The starting design is a 63-residue minibinder set against a metal-dependent hydrolase from the Terrabacteria group, or possibly one domain of that enzyme.

Target: MQNIIEQLHYWLLKVPEMFHVMTETEMTERTASNKWSKKEYLGHLCDSALINLERFIKIQYDVSPYVVSTYDQVQWVELQGYQKIPIEEILLLWTSLNKKIVVVLENLSEQTVSRPCEMGQQKVTLKWLIQDYLDHLEHHVKKHL

Starting binder: QQNLSAGMTDDQLRAYARYLLRRKFVQIDEEALQALIQEFVDGDFDKLANALGFTEDSDFRPN

Predicted starting complex, target first:
């Protein structure tokens, strides 16, 4: 668990630095009509953080096993209009959500991280979902930003 | 065949393989996961990914 928290702290510092050296053109350009810009990828990471912050809280107290629901990522990015939002507002949102995630993770016990979840037909734990959150974040930052 | 790995460094490929493989093999242990990641990085990433059914859509399906 502490290793995941350390990596989240690293990205909380690194991601704003990556965007601060980009031009508006670099942040908003799409390489194809069916692909997201860097701003839209950051927006997707905000959506992921929001959804997962809710999950990490609810799993601690809701009926066990917690049933993980999916969401329509493409529609969420489209409806939020990240291309037209100043980058500093998106960075503030992303940073604030991930700081809250860190607080929630710091307060977890070993018993709580083992709480069962159902993801489709798969059984996982809260710990598995937390690692998946970090893996998804790192993948997107490293491939798309 | 898709070109999933184009232009990626080894560090980027490891993060990508980790994400894809953990979601495909939910119960995989860490030692086996690291061995598979290394096969992806050392081998033909796109060929192995295609054999396991990964596509660009796999990038956009975290839960």
């Amino acid at each position: 668990m502490q290793n995941i928290i350390e990596q989240l702290h690293y990205w909380l510092l690194k991601v704003p630095e990556m965007f601060h050296v980009m031009t508006e053109t670099e942040m908003t350009e799409r390489t194809a009509s069916n692909k997201w810009s860097k701003k839209e990828y950051l927006g997707h990471l905000c959506d992921s953080a929001l959804i997962n912050l809710e999950r990490f809280i609810k799993i601690q107290y809701d009926v066990s096993p917690y049933v993980v629901s999916t969401y329509d990522q493409v529609q969420w990015v489209e409806l939020q209009g990240y291309q037209k939002i100043p980058i500093e507002e998106i960075l503030l949102l992303w940073t604030s959500l991930n700081k809250k995630i860190v607080v929630v993770l710091e307060n977890l016990s070993e018993q709580t991280v083992s709480r069962p979840c159902e993801m489709g037909q798969q059984k996982v734990t809260l710990k598995w979902l937390i690692q998946d959150y970090l893996d998804h974040l790192e993948h997107h930052v490293k491939k798309h930003l | 065949q898709q070109n999933l790995s184009a232009g990626m460094t080894d560090d980027q490929l490891r993060a990508y393989a980790r994400y894809l493989l953990r979601r495909k093999f939910v119960q995989i242990d860490e030692e086996a996961l690291q061995a598979l990641i290394q096969e992806f990085v050392d081998g033909d990433f796109d060929k192995l990914a295609n054999a396991l059914g990964f596509t660009e859509d796999s990038d956009f399906r975290p839960n």

Structures and outcomes alike are computed, not measured: each effect comes from comparing predicted interfaces.

The binder's first helix lies along the target helix that spans Trp128 to Lys143. A loop near the binder's C-terminus reaches target Lys35, Trp36, Gln73 and His140. Each design mutates the running best, initially this starting binder, and only mutations that improve predicted binding are carried forward.

The first design changes Ala15 to Glu, at a helix position that rests against target Lys142. Predicted binding is reduced. Glu15 forms a salt bridge with the lysine, but binder Asp11 and Gln12 lose their hold on it, suggesting competition for a partner already well served.

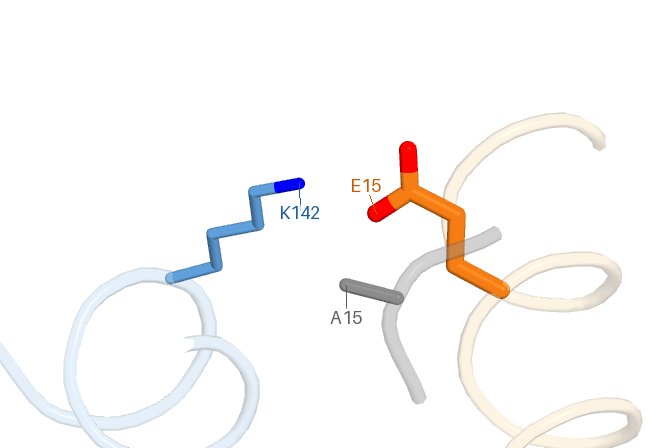
Ala15 to Glu beside target Lys142, with the old side chain gray, the new one orange and the target blue. Only one of the repeated predictions is pictured each time, with dashes for its possible hydrogen bonds; the discussion ignores those that don't recur across predictions.

The next design combines Asp11 to Ser, Tyr19 to Asn and Asp59 to Ala. Asp11 pairs with target Lys142, Tyr19 covers target Asp135, His136 and His139, and loop residue Asp59 engages target His140 and Lys143. Predicted binding is greatly reduced, and the binder cannot be placed reliably. Lost charge and lost aromatic surface may both contribute.

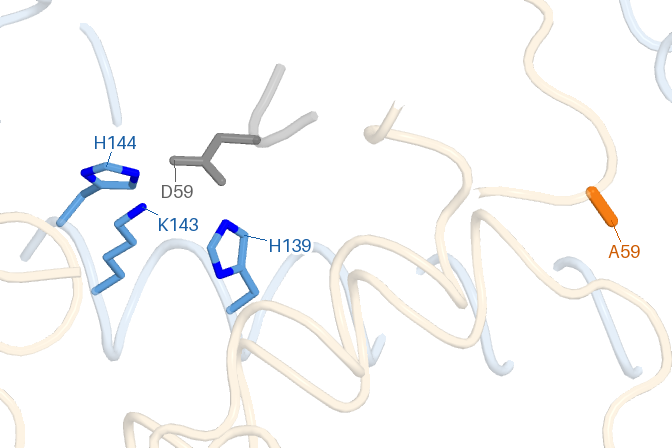
Asp59 to Ala, overlaid on the earlier pose, with target His139, Lys143 and His144.

Glu56 to Asp shortens a loop side chain that forms a salt bridge with target Lys35. This sharply reduces predicted binding and leaves the pose uncertain. Since the charge is conserved, reach may be what matters.

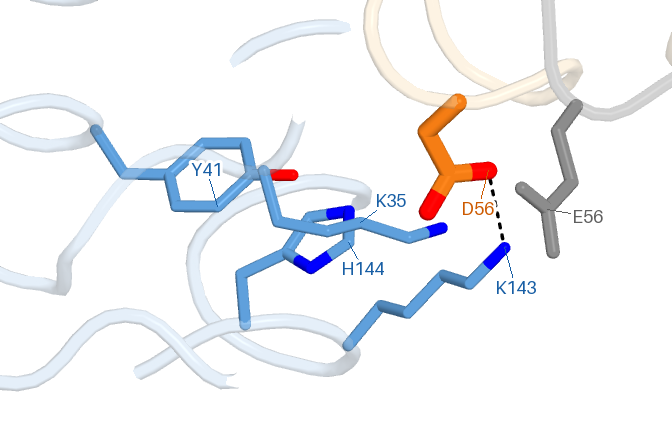
Glu56 to Asp with target Lys35, Tyr41, Lys143 and His144.

In the helix, Arg18 to Gln replaces a residue that lies against target Asp135 and pairs with its charge. Predicted binding is much reduced, with no dependable pose. Neutral glutamine cannot form the salt bridge, a likely cause.

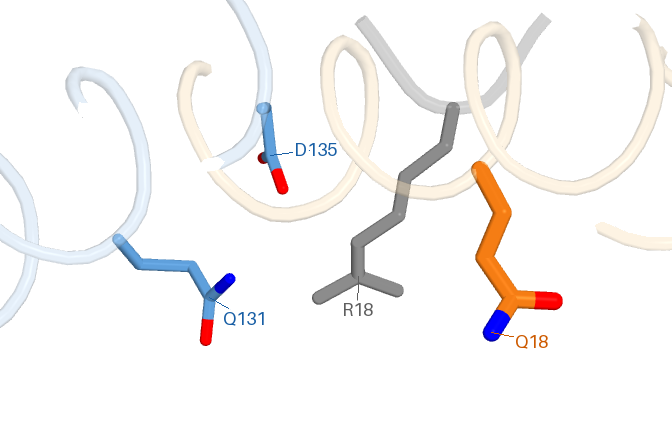
Arg18 to Gln, overlaid on the earlier pose, with target Gln131 and Asp135.

Asn63 to Gln lengthens the terminal residue, which only grazes target residues such as Arg55, Tyr71 and Met119. Predicted binding is essentially unchanged, so Asn63 stays. Gln63 finds no lasting partner, and binder Asp59 loses its backbone hydrogen bond to target His140 at little apparent cost.

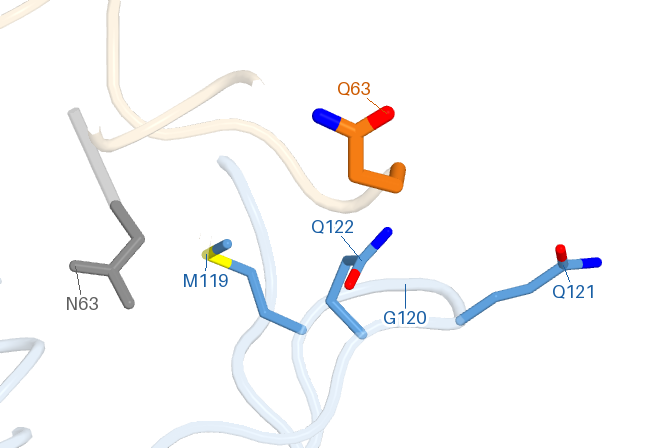
Asn63 to Gln, with the old binder overlaid on the new pose, near target Met119 to Gln122.

Pro62 to Tyr alters a loop residue that touches target Gln73 and His136. Predicted binding is improved, and this design becomes the running best. Tyr62 lies against target Val68, Ser69, Thr70 and Met119 and hydrogen-bonds to the backbone of target Gly120, while its own backbone bonds to target Arg55. Binder Arg61 also gains a backbone bond with target Tyr71. These additions apparently outweigh losses elsewhere, including the salt bridge from binder Asp59 to target Lys143.

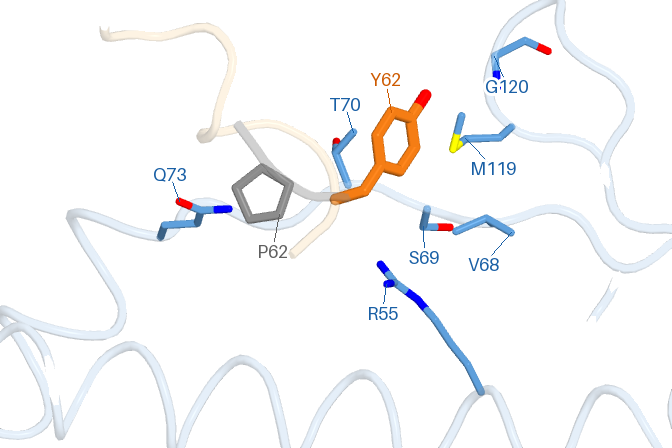
Pro62 to Tyr with target Arg55, Val68, Ser69, Thr70, Gln73, Met119 and Gly120.

With Tyr62 in place, Phe60 to Gln removes a loop ring that leans on target Gln73. The result is a large reduction in predicted binding. No reliable pose emerges, perhaps because a flexible polar side chain cannot seat the loop as the ring does.

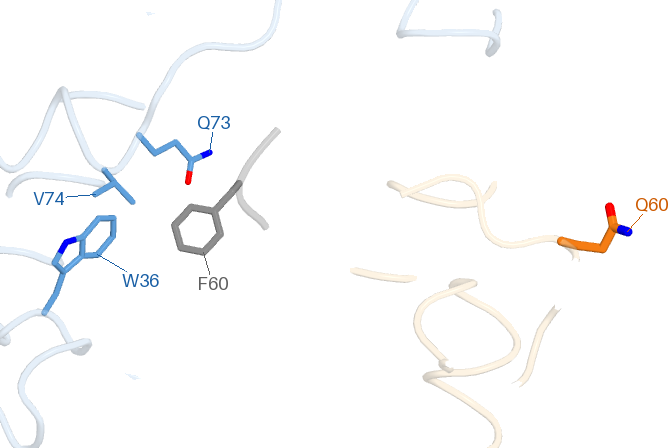
Phe60 to Gln, overlaid on the earlier pose, with target Trp36, Gln73 and Val74.

Tyr62 to Met exchanges the ring lying across target Val68, Ser69, Thr70 and Met119 for a flexible nonpolar chain. Predicted binding is reduced. Methionine keeps much of the packing but misses target Ser69 and Gly120, and binder Arg61 and Asn63 lose hydrogen bonds. Tyrosine seems to brace this version of the loop better.

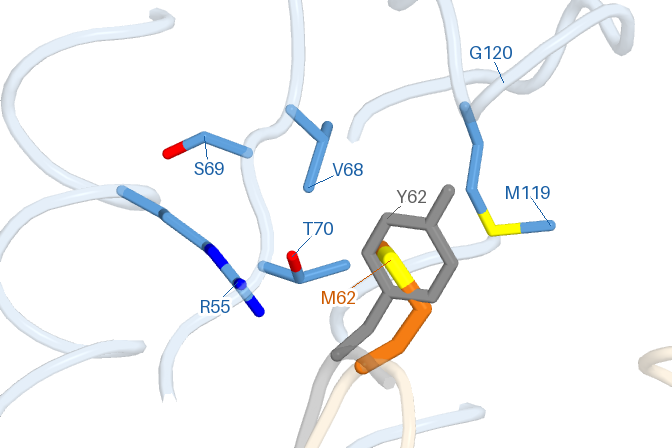
Tyr62 to Met with target Arg55, Val68, Ser69, Thr70, Met119 and Gly120.

Tyr62 to Gln offers the same target patch an amide. Here predicted binding is greatly reduced and the placement becomes unreliable. Glutamine resembles methionine in size, so its polarity probably suits target Val68 and Met119 poorly.

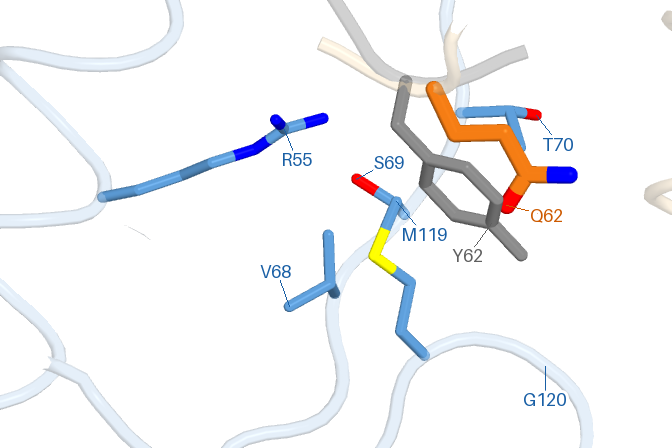
Tyr62 to Gln with target Arg55, Val68, Thr70 and Met119.

Another design joins Gln12 to Glu, Arg22 to Asn and Tyr62 to Leu. Gln12 bonds to the backbone of target Lys142, Arg22 touches target Trp128 and Gln131 and pairs with Asp135, and Tyr62 occupies the patch around target Val68. Predicted binding is steeply reduced. Without a trustworthy pose or separate mutations, the loss cannot be assigned, though the helix becomes more negative beside an acidic stretch of the target.

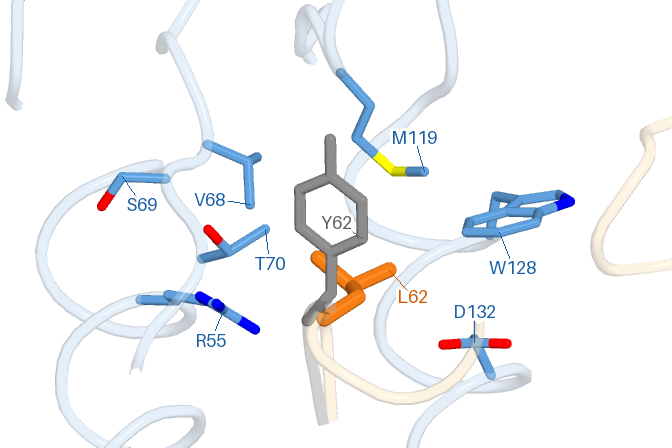
Tyr62 to Leu with target Arg55, Val68, Thr70 and Met119.

Tyr16 to Phe, Arg61 to Pro and Tyr62 to Phe come together. Tyr16 rests on target His139, while Arg61 and Tyr62 bond to the target backbone at Tyr71 and Gly120 respectively. The combination reduces predicted binding. The rings keep their packing, and Pro61 keeps the backbone bond and touches target Thr70. The bond to Gly120 disappears, however, as does that from binder Asn63 to target Asn52, which may explain part of the decline.

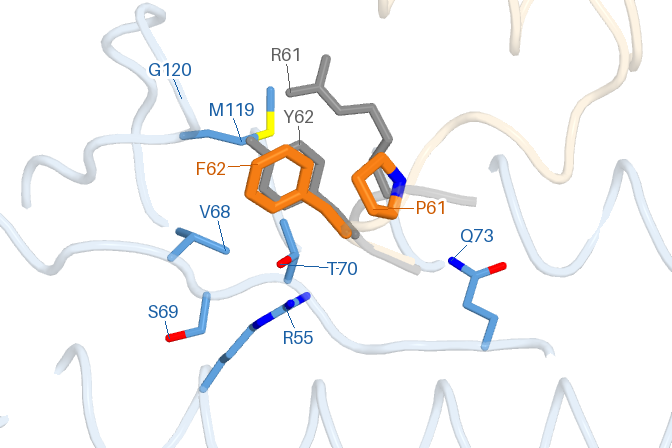
Tyr62 to Phe and Arg61 to Pro with target Val68, Thr70, Met119 and Gly120.

Tyr19 to Ser shrinks a helix residue that covers target Asp135 and His136. Predicted binding is severely reduced, and the binder has no settled position. Serine is presumably too short to span the gap between the helices.

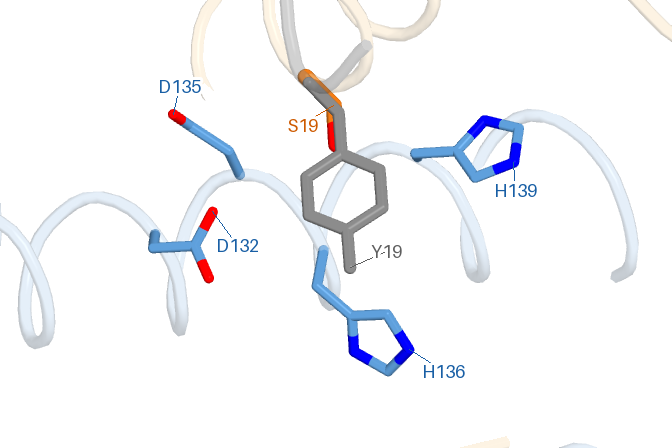
Tyr19 to Ser, overlaid on the earlier pose, with target Asp132, Asp135, His136 and His139.

The loop next receives Phe60 to Tyr, Tyr62 to Phe and Asn63 to Gln. In the running best, Phe60 touches target Gln73, Tyr62 covers the Val68 patch, and Asn63 hydrogen-bonds to target Ser48, Asn52, Tyr71 and Asp132. Predicted binding is greatly reduced, with no clear pose to interpret. Even conservative mutations may together upset a closely fitted loop.

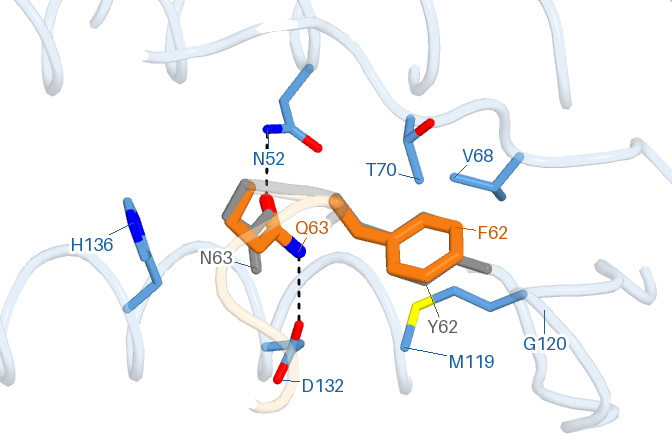
Asn63 to Gln and Tyr62 to Phe with target Asn52, Val68, Met119, Asp132 and His136.

Gln12 to Asp changes the helix residue that touches target Lys142 and bonds to its backbone. A large reduction in predicted binding follows. Asp12 still touches the lysine but loses the bond, plausibly because it is shorter and lacks an amide donor. Farther away, binder Val26 loses its backbone bond to target Trp128.

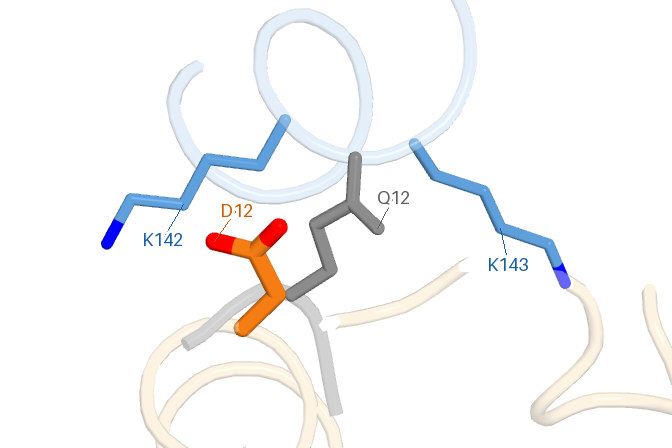
Gln12 to Asp with target Lys142 and Lys143.

Tyr19 to Arg, Arg23 to His and Arg61 to Glu are then combined. Tyr19 covers target Asp135 and His136, Arg23 touches target Trp128 and pairs with Asp132, and Arg61 bonds to the backbone of target Tyr71. Predicted binding is reduced. Arg19 takes over the salt bridge, His23 hydrogen-bonds to the same aspartate, and Glu61 touches target Thr70 but loses the backbone bond. The new contacts apparently do not repay the old, although no single mutation can be blamed.

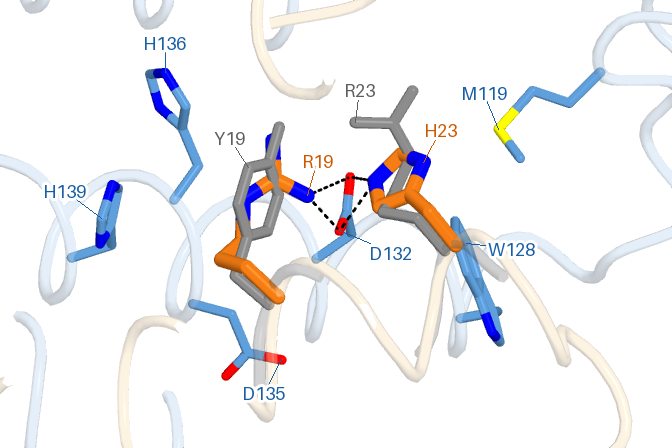
Tyr19 to Arg and Arg23 to His with target Trp128, Asp132, Asp135, His136 and His139.

Asp59 to Glu lengthens a loop residue that hydrogen-bonds to target Gln73, His136 and His140. Predicted binding is improved, and Glu59 joins Tyr62 in the running best. The glutamate bonds to target His139 and His144 and forms a salt bridge with target Lys143. Its extra methylene probably carries the charge farther into this cluster.

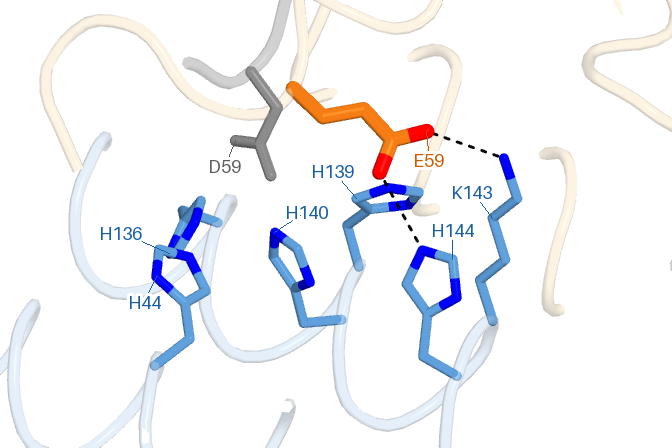
Asp59 to Glu with target His136, His139, His140, Lys143 and His144.

On that background come Arg61 to Thr, Tyr62 to Pro and Asn63 to Val. Arg61 now only brushes the target, Tyr62 still covers the Val68 patch, and Asn63 retains its hydrogen bonds. The combination improves predicted binding and is kept. Thr61 grazes target Gln73, Pro62 rests on target Thr70, and Val63 meets target Met119 while its backbone bonds to target Arg55. Valine thus inherits contacts from Tyr62, which may make the ring dispensable, but the contacts alone do not explain the gain, and the mutations share the credit.

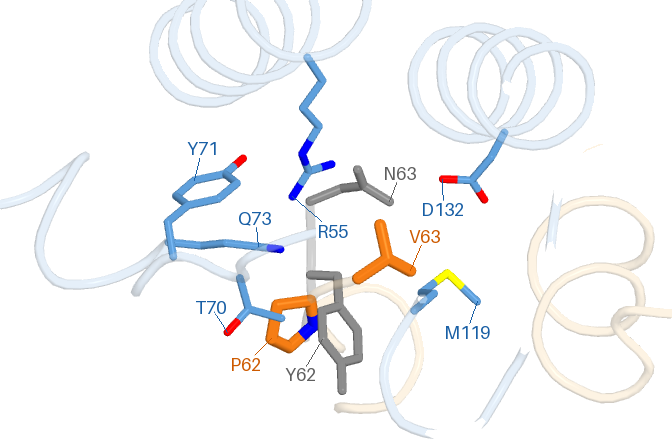
Asn63 to Val and Tyr62 to Pro, with the old binder overlaid on the new pose, near target Arg55, Thr70 and Met119.

This design is the best overall, with a confidently modelled interface and predicted binding greatly improved from the start. It carries Glu59, Thr61 and Val63, with position 62 back at proline.

Final binder: QQNLSAGMTDDQLRAYARYLLRRKFVQIDEEALQALIQEFVDGDFDKLANALGFTEDSEFTPV

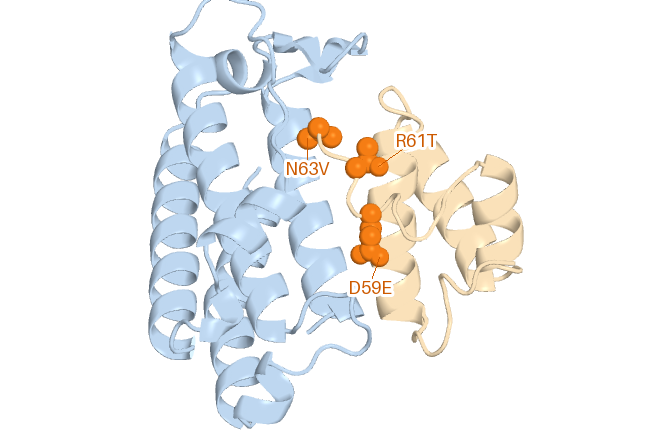
The final complex, with the target pale blue, the binder pale orange and side chains that differ from the start as orange spheres.

Against this target, the predictions favor keeping the binder's helix face intact: an amide at position 12 for the backbone of target Lys142, arginine at 18 for target Asp135, and a large ring at 19 over target Asp135 and His136. Binder Asp11, Arg22 and Arg23 add salt bridges, though none is tested alone. In the loop, they favor glutamate at 56 and 59 to reach the target's lysines and histidines, phenylalanine at 60, and nonpolar contact with target Met119, from Tyr62 or, better, from an ending of Thr61, Pro62 and Val63. They disfavor a competing acid at 15, shorter acids at 56 and 59, and small or flexible polar replacements for the interface's aromatic rings.